Mutating an antibody Fv against a heavy metal transporter

The target is a heavy metal transporter from unclassified Methylibium: MRTPLILATAGLLFMASAQAVTTTKITVNGMVCAFCAQGIEKKLSALPQTRAVYVDLGEKIVAVEAREGQTIDVDKVRAEIKDAGYDVVKVEAIEQSVESLRAAAAKAKKK

The starting Fv, numbered sequentially along each chain, is: VH: QVQLQESGPGLVKPSETLSLTCTVSGFSVSDYNLHWVRQAPGKGLEWLGVILSSGSTYYNTPFTSRLTISVDTSKNQFSLKLSSVTAADTAVYYCARDYYNRFEHWGQGTLVTVSS VL: EIVLTQSPDFQSVTPKEKVTITCRASQSVDRFLHWYQQKPDQSPKLLIKHASTLESGIPSRFSGSGSGTDFTLTINSLEAEDAATYYCQQVYSDHLTFGQGTKLEIK

All structures and binding effects here are inferred by computation, not measured.

What do VH p.Arg102Tyr and VL p.Leu96Val do to the starting design? The pair ranks worse and is dropped. VL Val96 gains packing on target Phe35, but VH Tyr102 only grazes target Asp83, where arginine makes a salt bridge and a backbone hydrogen bond. Losing that charge pairing probably outweighs the added packing.

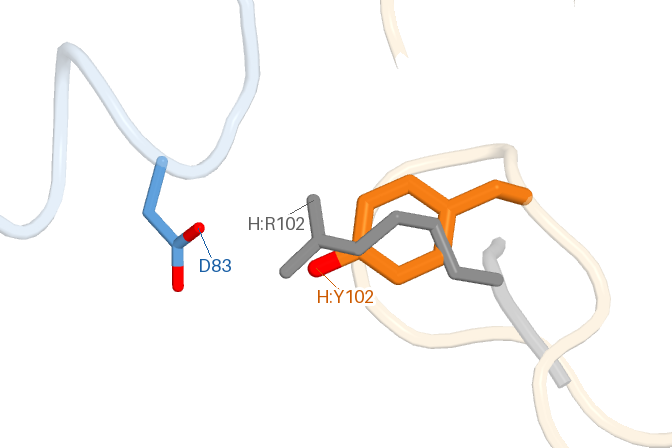
VH p.Arg102Tyr beside target Asp83, with the old side chain gray, the new one orange and the target blue. Throughout, dashed lines are the polar contacts of just the one model drawn; the text counts only contacts that most of the models share.

How do VH p.Phe103Leu and VL p.Asp94Lys fare? They give a predicted gain, and this variant becomes the parent sequence. VL Lys94 lies against target Ala34 as well as Phe35, plausibly through its longer hydrocarbon stem, although VH Asp31 loses its salt bridge to target Lys42. VH position 103 has no stable target contact either way, but its contribution cannot be excluded.

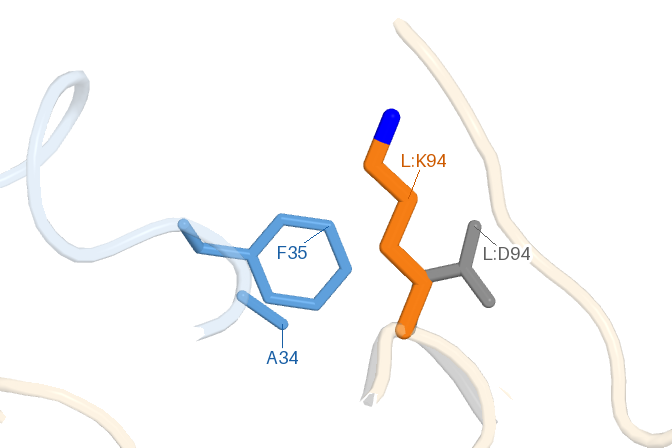
VL p.Asp94Lys beside target Ala34 and Phe35.

What follows from VH p.Tyr32Glu and VH p.Tyr100Asp? Predicted binding is weaker. VH Glu32 and Asp100 form salt bridges with target Lys42 and Lys43, respectively. However, VH Asp100 gives up tyrosine's packing on target Gly39 and Ile40 and its hydrogen bond to Glu80, and sits near target Asp83, which likely repels it.

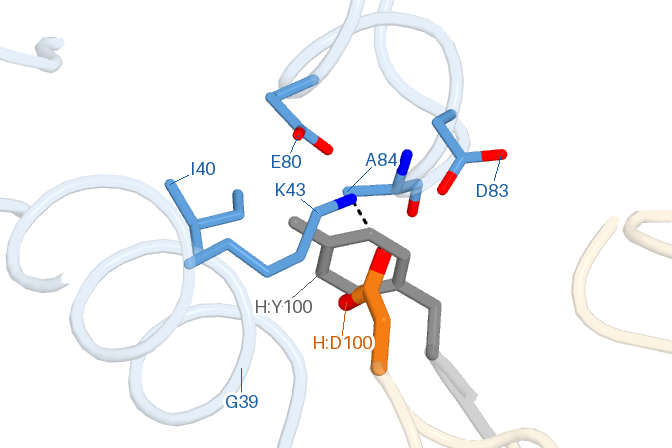
VH p.Tyr100Asp among target Gly39, Ile40, Lys43, Glu80 and Asp83.

What about VH p.Arg102Asn with VL p.Tyr92Trp? This trial ranks far worse and yields no reliable bound structure. Asparagine cannot keep the salt bridge to target Asp83, while tryptophan may crowd the target's Met31 to Ala34 loop, where tyrosine fits.

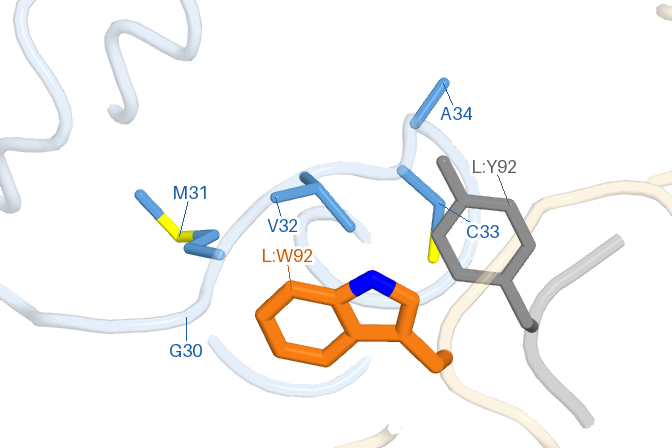
VL p.Tyr92Trp along target Gly30 to Ala34.

How does the calculation treat VH p.Ser53Arg, VH p.Tyr99Lys and VL p.Ser28Thr? It strongly disfavors them, leaving the binding mode uncertain. In the parent sequence, VH Ser53 hydrogen-bonds to target Gln38, VH Tyr99 rests on target Lys43, and VL Ser28 only brushes target Met31. New positive charges near target Lys42 and Lys43 may be repelled.

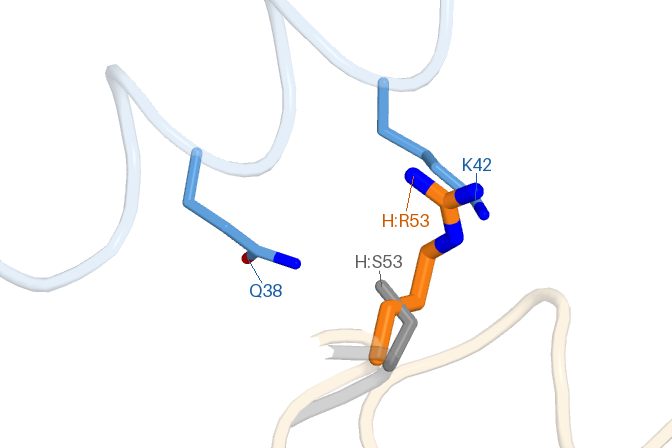
VH p.Ser53Arg, overlaid on the parent pose, near target Gln38 and Lys42.

What happens with VH p.Leu52Val, VL p.Ser28Ala and VL p.Phe32Val? The predicted loss is large, and no dependable complex emerges. VH Leu52 normally meets target Phe35, and VL Phe32 covers target Cys33, Cys36, Gly85 and Tyr86. The shorter valines may leave both patches underpacked.

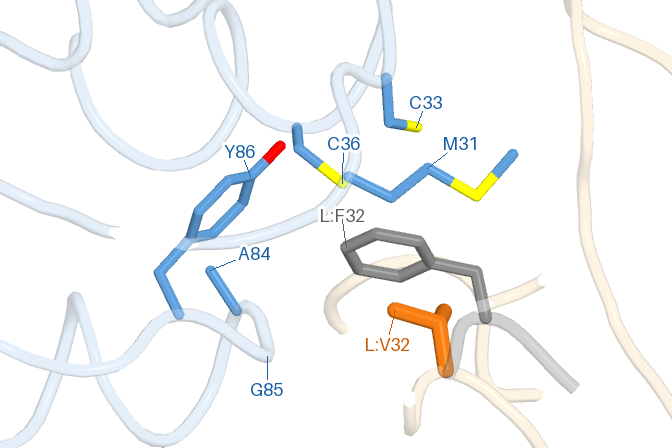
VL p.Phe32Val facing target Cys33, Cys36, Gly85 and Tyr86.

Where do VH p.Tyr99His and VL p.Lys94Asp land? They rank about the same, so the parent sequence stays. VH His99 keeps the hydrogen bond to target Asp83 without packing on Lys43, and VL Asp94 keeps target Phe35 but releases Ala34. Those lost contacts seem minor, unless the mutations offset each other.

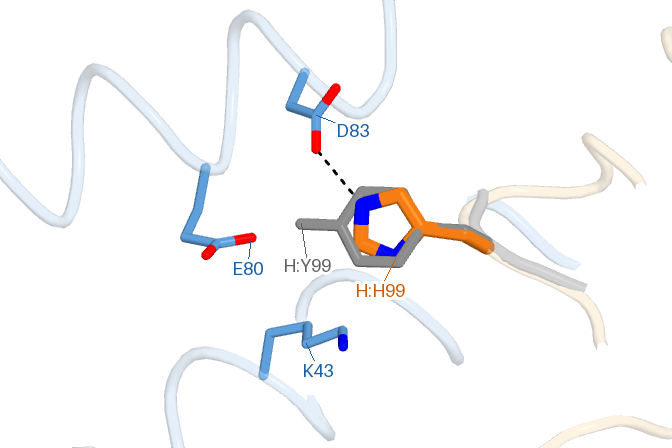
VH p.Tyr99His near target Lys43, Glu80 and Asp83.

What comes of VH p.Arg102Asn with VL p.Arg31Ser? Predicted binding is far weaker, with no settled placement of the Fv. The two arginines form salt bridges with target Asp83 and Asp87, respectively, and both hydrogen-bond to the target backbone. Short, neutral replacements presumably lack the necessary reach and charge.

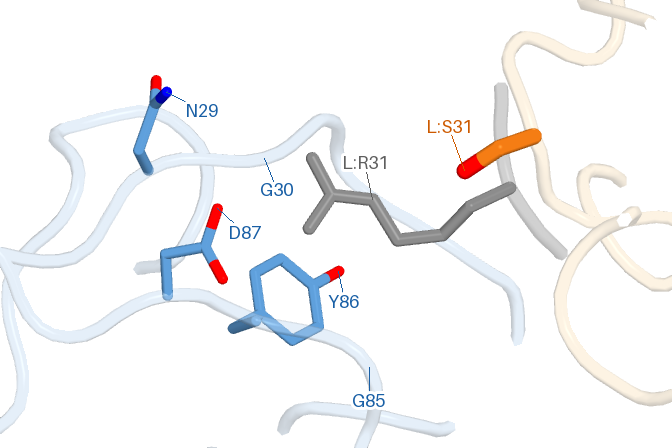
VL p.Arg31Ser near target Gly85, Tyr86 and Asp87.

How do VH p.Val50Ser, VH p.Tyr100Trp and VL p.Lys94Tyr compare with the parent sequence? They rank far worse, and their contacts cannot be trusted. Serine may weaken the nonpolar surroundings of target Phe35, which VL position 94 also touches. Tryptophan may be unable to reproduce the hydrogen bond from VH Tyr100 to target Glu80.

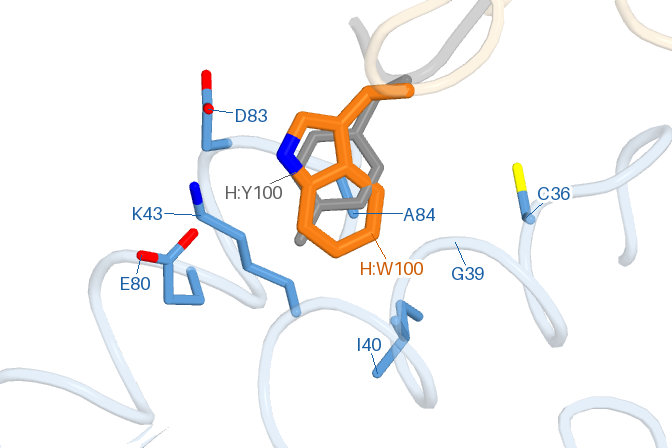
VH p.Tyr100Trp among target Gly39, Ile40, Glu80 and Asp83.

What is the effect of VH p.Asp31Gln, VL p.Phe32Trp and VL p.Lys94Phe? A large predicted loss follows, without a credible pose. VH Asp31 hardly reaches target Lys42 in the parent sequence, so crowding by the new VL rings, near target Cys33 and Phe35, is a likelier but unproven cause.

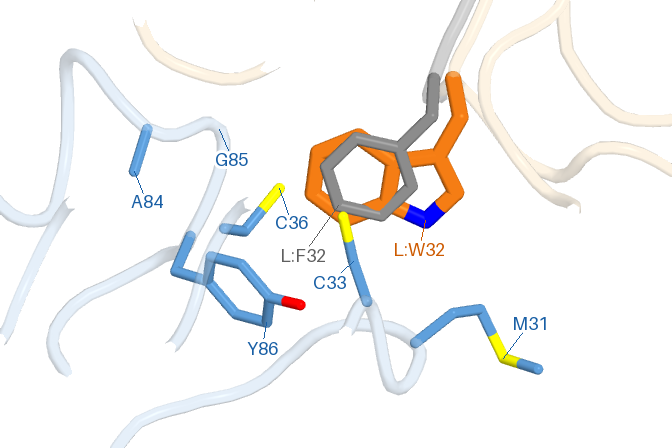
VL p.Phe32Trp facing target Cys33, Cys36, Gly85 and Tyr86.

And VH p.Asn33Tyr with VH p.Asn101Met? The calculation heavily disfavors the pair and finds no convincing arrangement. VH Asn33 hydrogen-bonds to target Gln38, and VH Asn101 to the backbone of target Ala34. Bulkier replacements probably disrupt these close polar contacts.

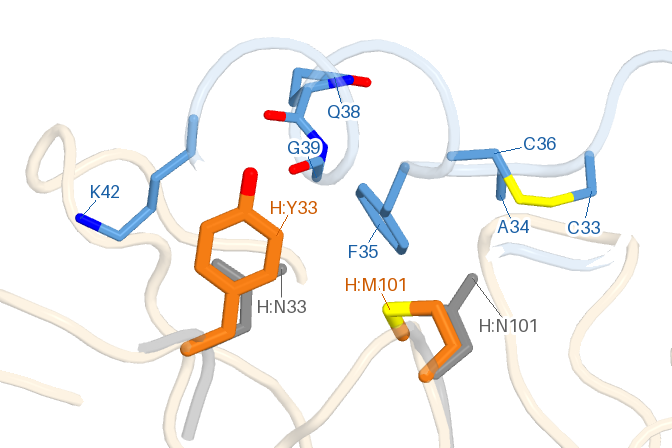
VH p.Asn33Tyr and p.Asn101Met near target Ala34, Phe35 and Gln38.

What do VH p.Asn33Asp, VH p.Leu52Tyr and VL p.Asp30Ser bring? Predicted binding is much weaker. VH Asp33 trades its hydrogen bond with target Gln38 for a salt bridge with Lys42, and VL Ser30 loses hold of target Met31. VH Tyr52 still meets target Phe35, but VH Val50 and Tyr58 no longer do, and VH Ser53 releases target Gln38. The new salt bridge apparently cannot repay these losses.

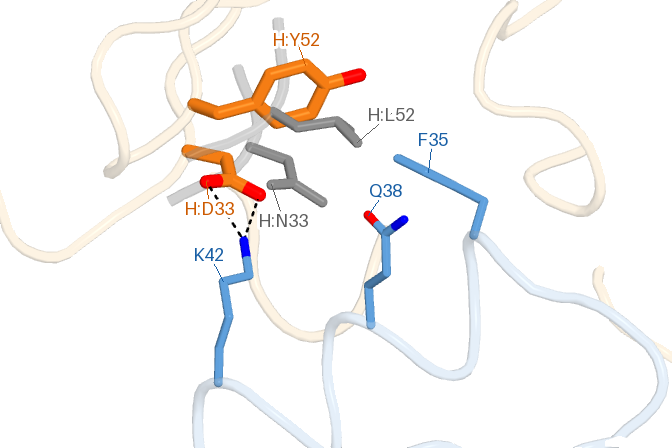
VH p.Asn33Asp and p.Leu52Tyr near target Phe35, Gln38 and Lys42.

How does a trial of VH p.Ser53Tyr, VH p.Tyr99His and VL p.Tyr92Phe turn out? It ranks better, and all three enter the parent sequence. VH Tyr53 lies against target Gln38 and Lys42 and hydrogen-bonds to the Gln38 backbone, adding packing that serine lacks. VH His99 retains its bond to target Asp83, and VL Phe92 releases target Val32 but keeps its backbone bond to Ala34. The new ring may explain the gain, though no trial isolates it.

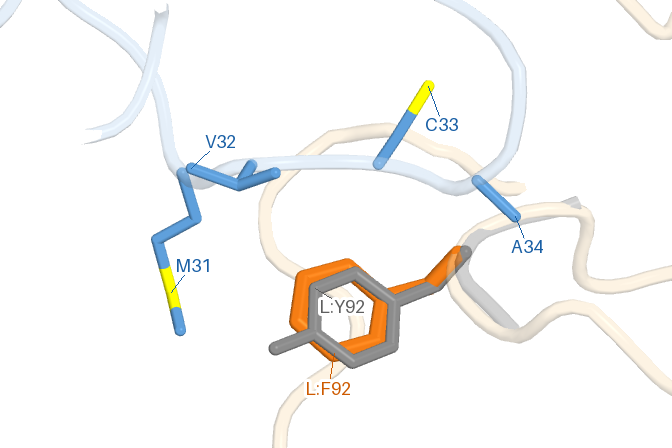
VL p.Tyr92Phe along target Met31 to Ala34.

What results from VH p.Tyr100Arg and VL p.Phe32Leu? They bring a large predicted loss and an unresolved binding mode. Arginine would put positive charge near target Lys43, and leucine lacks the flat face that covers target Cys33, Gly85 and Tyr86. Either could be responsible.

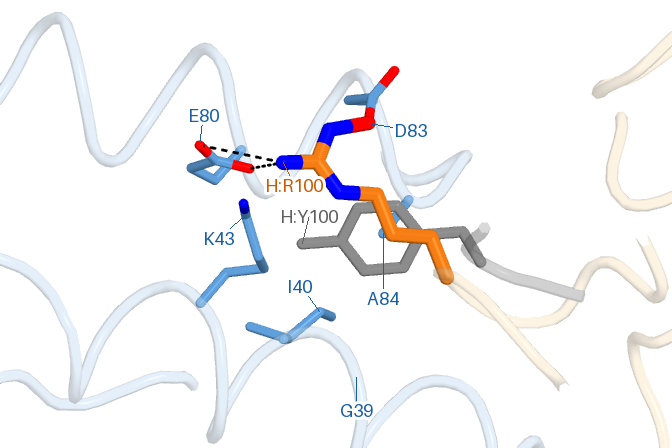
VH p.Tyr100Arg among target Gly39, Lys43, Glu80 and Asp83.

How do VH p.Tyr100His and VL p.Leu96Phe perform? Predicted binding is stronger, and both join the parent sequence. VH His100 loses target Ile40 but preserves packing on Gly39, Asp83 and Ala84 and the hydrogen bond to Glu80. VL Phe96 reaches target Phe35, which leucine does not steadily touch, so added aromatic packing plausibly contributes to the pair's gain.

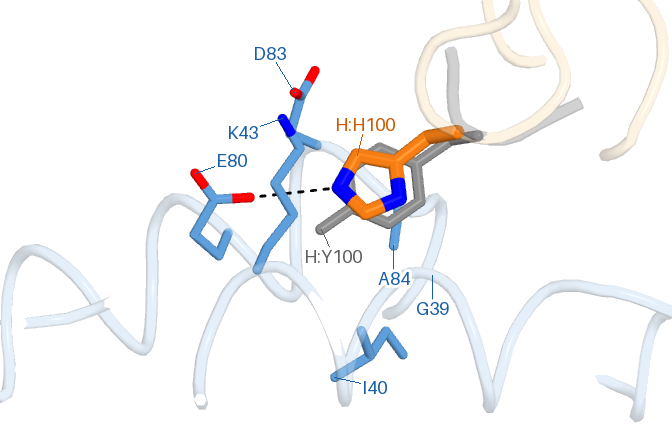
VH p.Tyr100His among target Gly39, Glu80, Asp83 and Ala84.

What about VH p.Asp31Tyr, VH p.His99Tyr and VL p.Phe92Asp? The combination ranks far worse. VH Tyr99 gains contacts with target Lys43 and Glu80, but VH Tyr31 forfeits the salt bridge that aspartate now makes with target Lys42. VL Asp92 loses target Met31, Cys33 and Ala34, suggesting that a small charged group suits this nonpolar loop poorly.

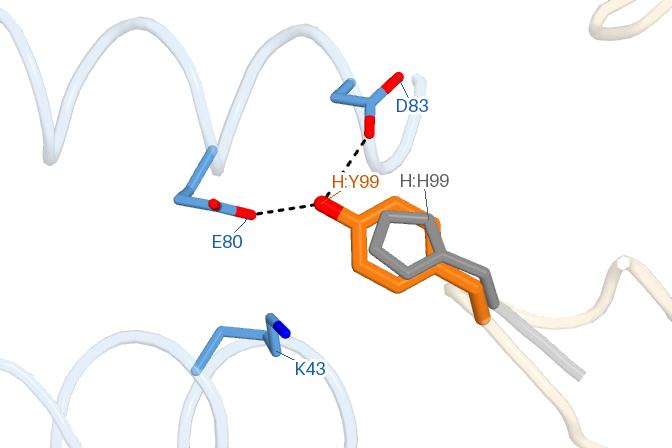
VH p.His99Tyr near target Lys43, Glu80 and Asp83.

The best design overall ranks far better than the start and has a confidently modelled interface. It carries VH p.Ser53Tyr, p.Tyr99His, p.Tyr100His and p.Phe103Leu, with VL p.Tyr92Phe, p.Asp94Lys and p.Leu96Phe: VH: QVQLQESGPGLVKPSETLSLTCTVSGFSVSDYNLHWVRQAPGKGLEWLGVILYSGSTYYNTPFTSRLTISVDTSKNQFSLKLSSVTAADTAVYYCARDHHNRLEHWGQGTLVTVSS VL: EIVLTQSPDFQSVTPKEKVTITCRASQSVDRFLHWYQQKPDQSPKLLIKHASTLESGIPSRFSGSGSGTDFTLTINSLEAEDAATYYCQQVFSKHFTFGQGTKLEIK

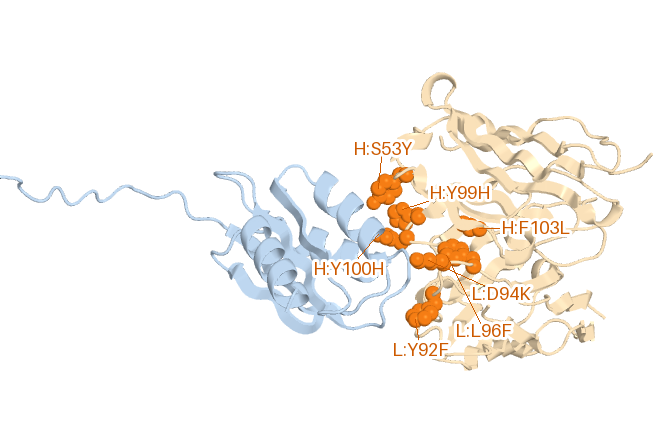
The final complex, with the target pale blue, the binder pale orange and side chains that differ from the start as orange spheres.

The predictions favor a binder that surrounds target Phe35 with nonpolar surface from VH Val50, Leu52 and Tyr58 and VL Phe96 and Lys94. They favor phenylalanine at VL 32 and phenylalanine or tyrosine at VL 92 around target Cys33, tyrosine at VH 53 against target Gln38, and hydrogen-bonding histidine or tyrosine at VH 99 and 100. The preferred polar anchors are VH Arg102 and VL Lys49 for target Asp83, VL Arg31 for target Asp87, VH Asn33 for target Gln38, and VL Asp30 for the backbone of target Met31.

Disfavored combinations remove those arginines, resize VL Phe32, put charge at VH 100 or VL 92, or replace an interface ring with tryptophan. Because every trial combines mutations, each preference at a single position remains an inference.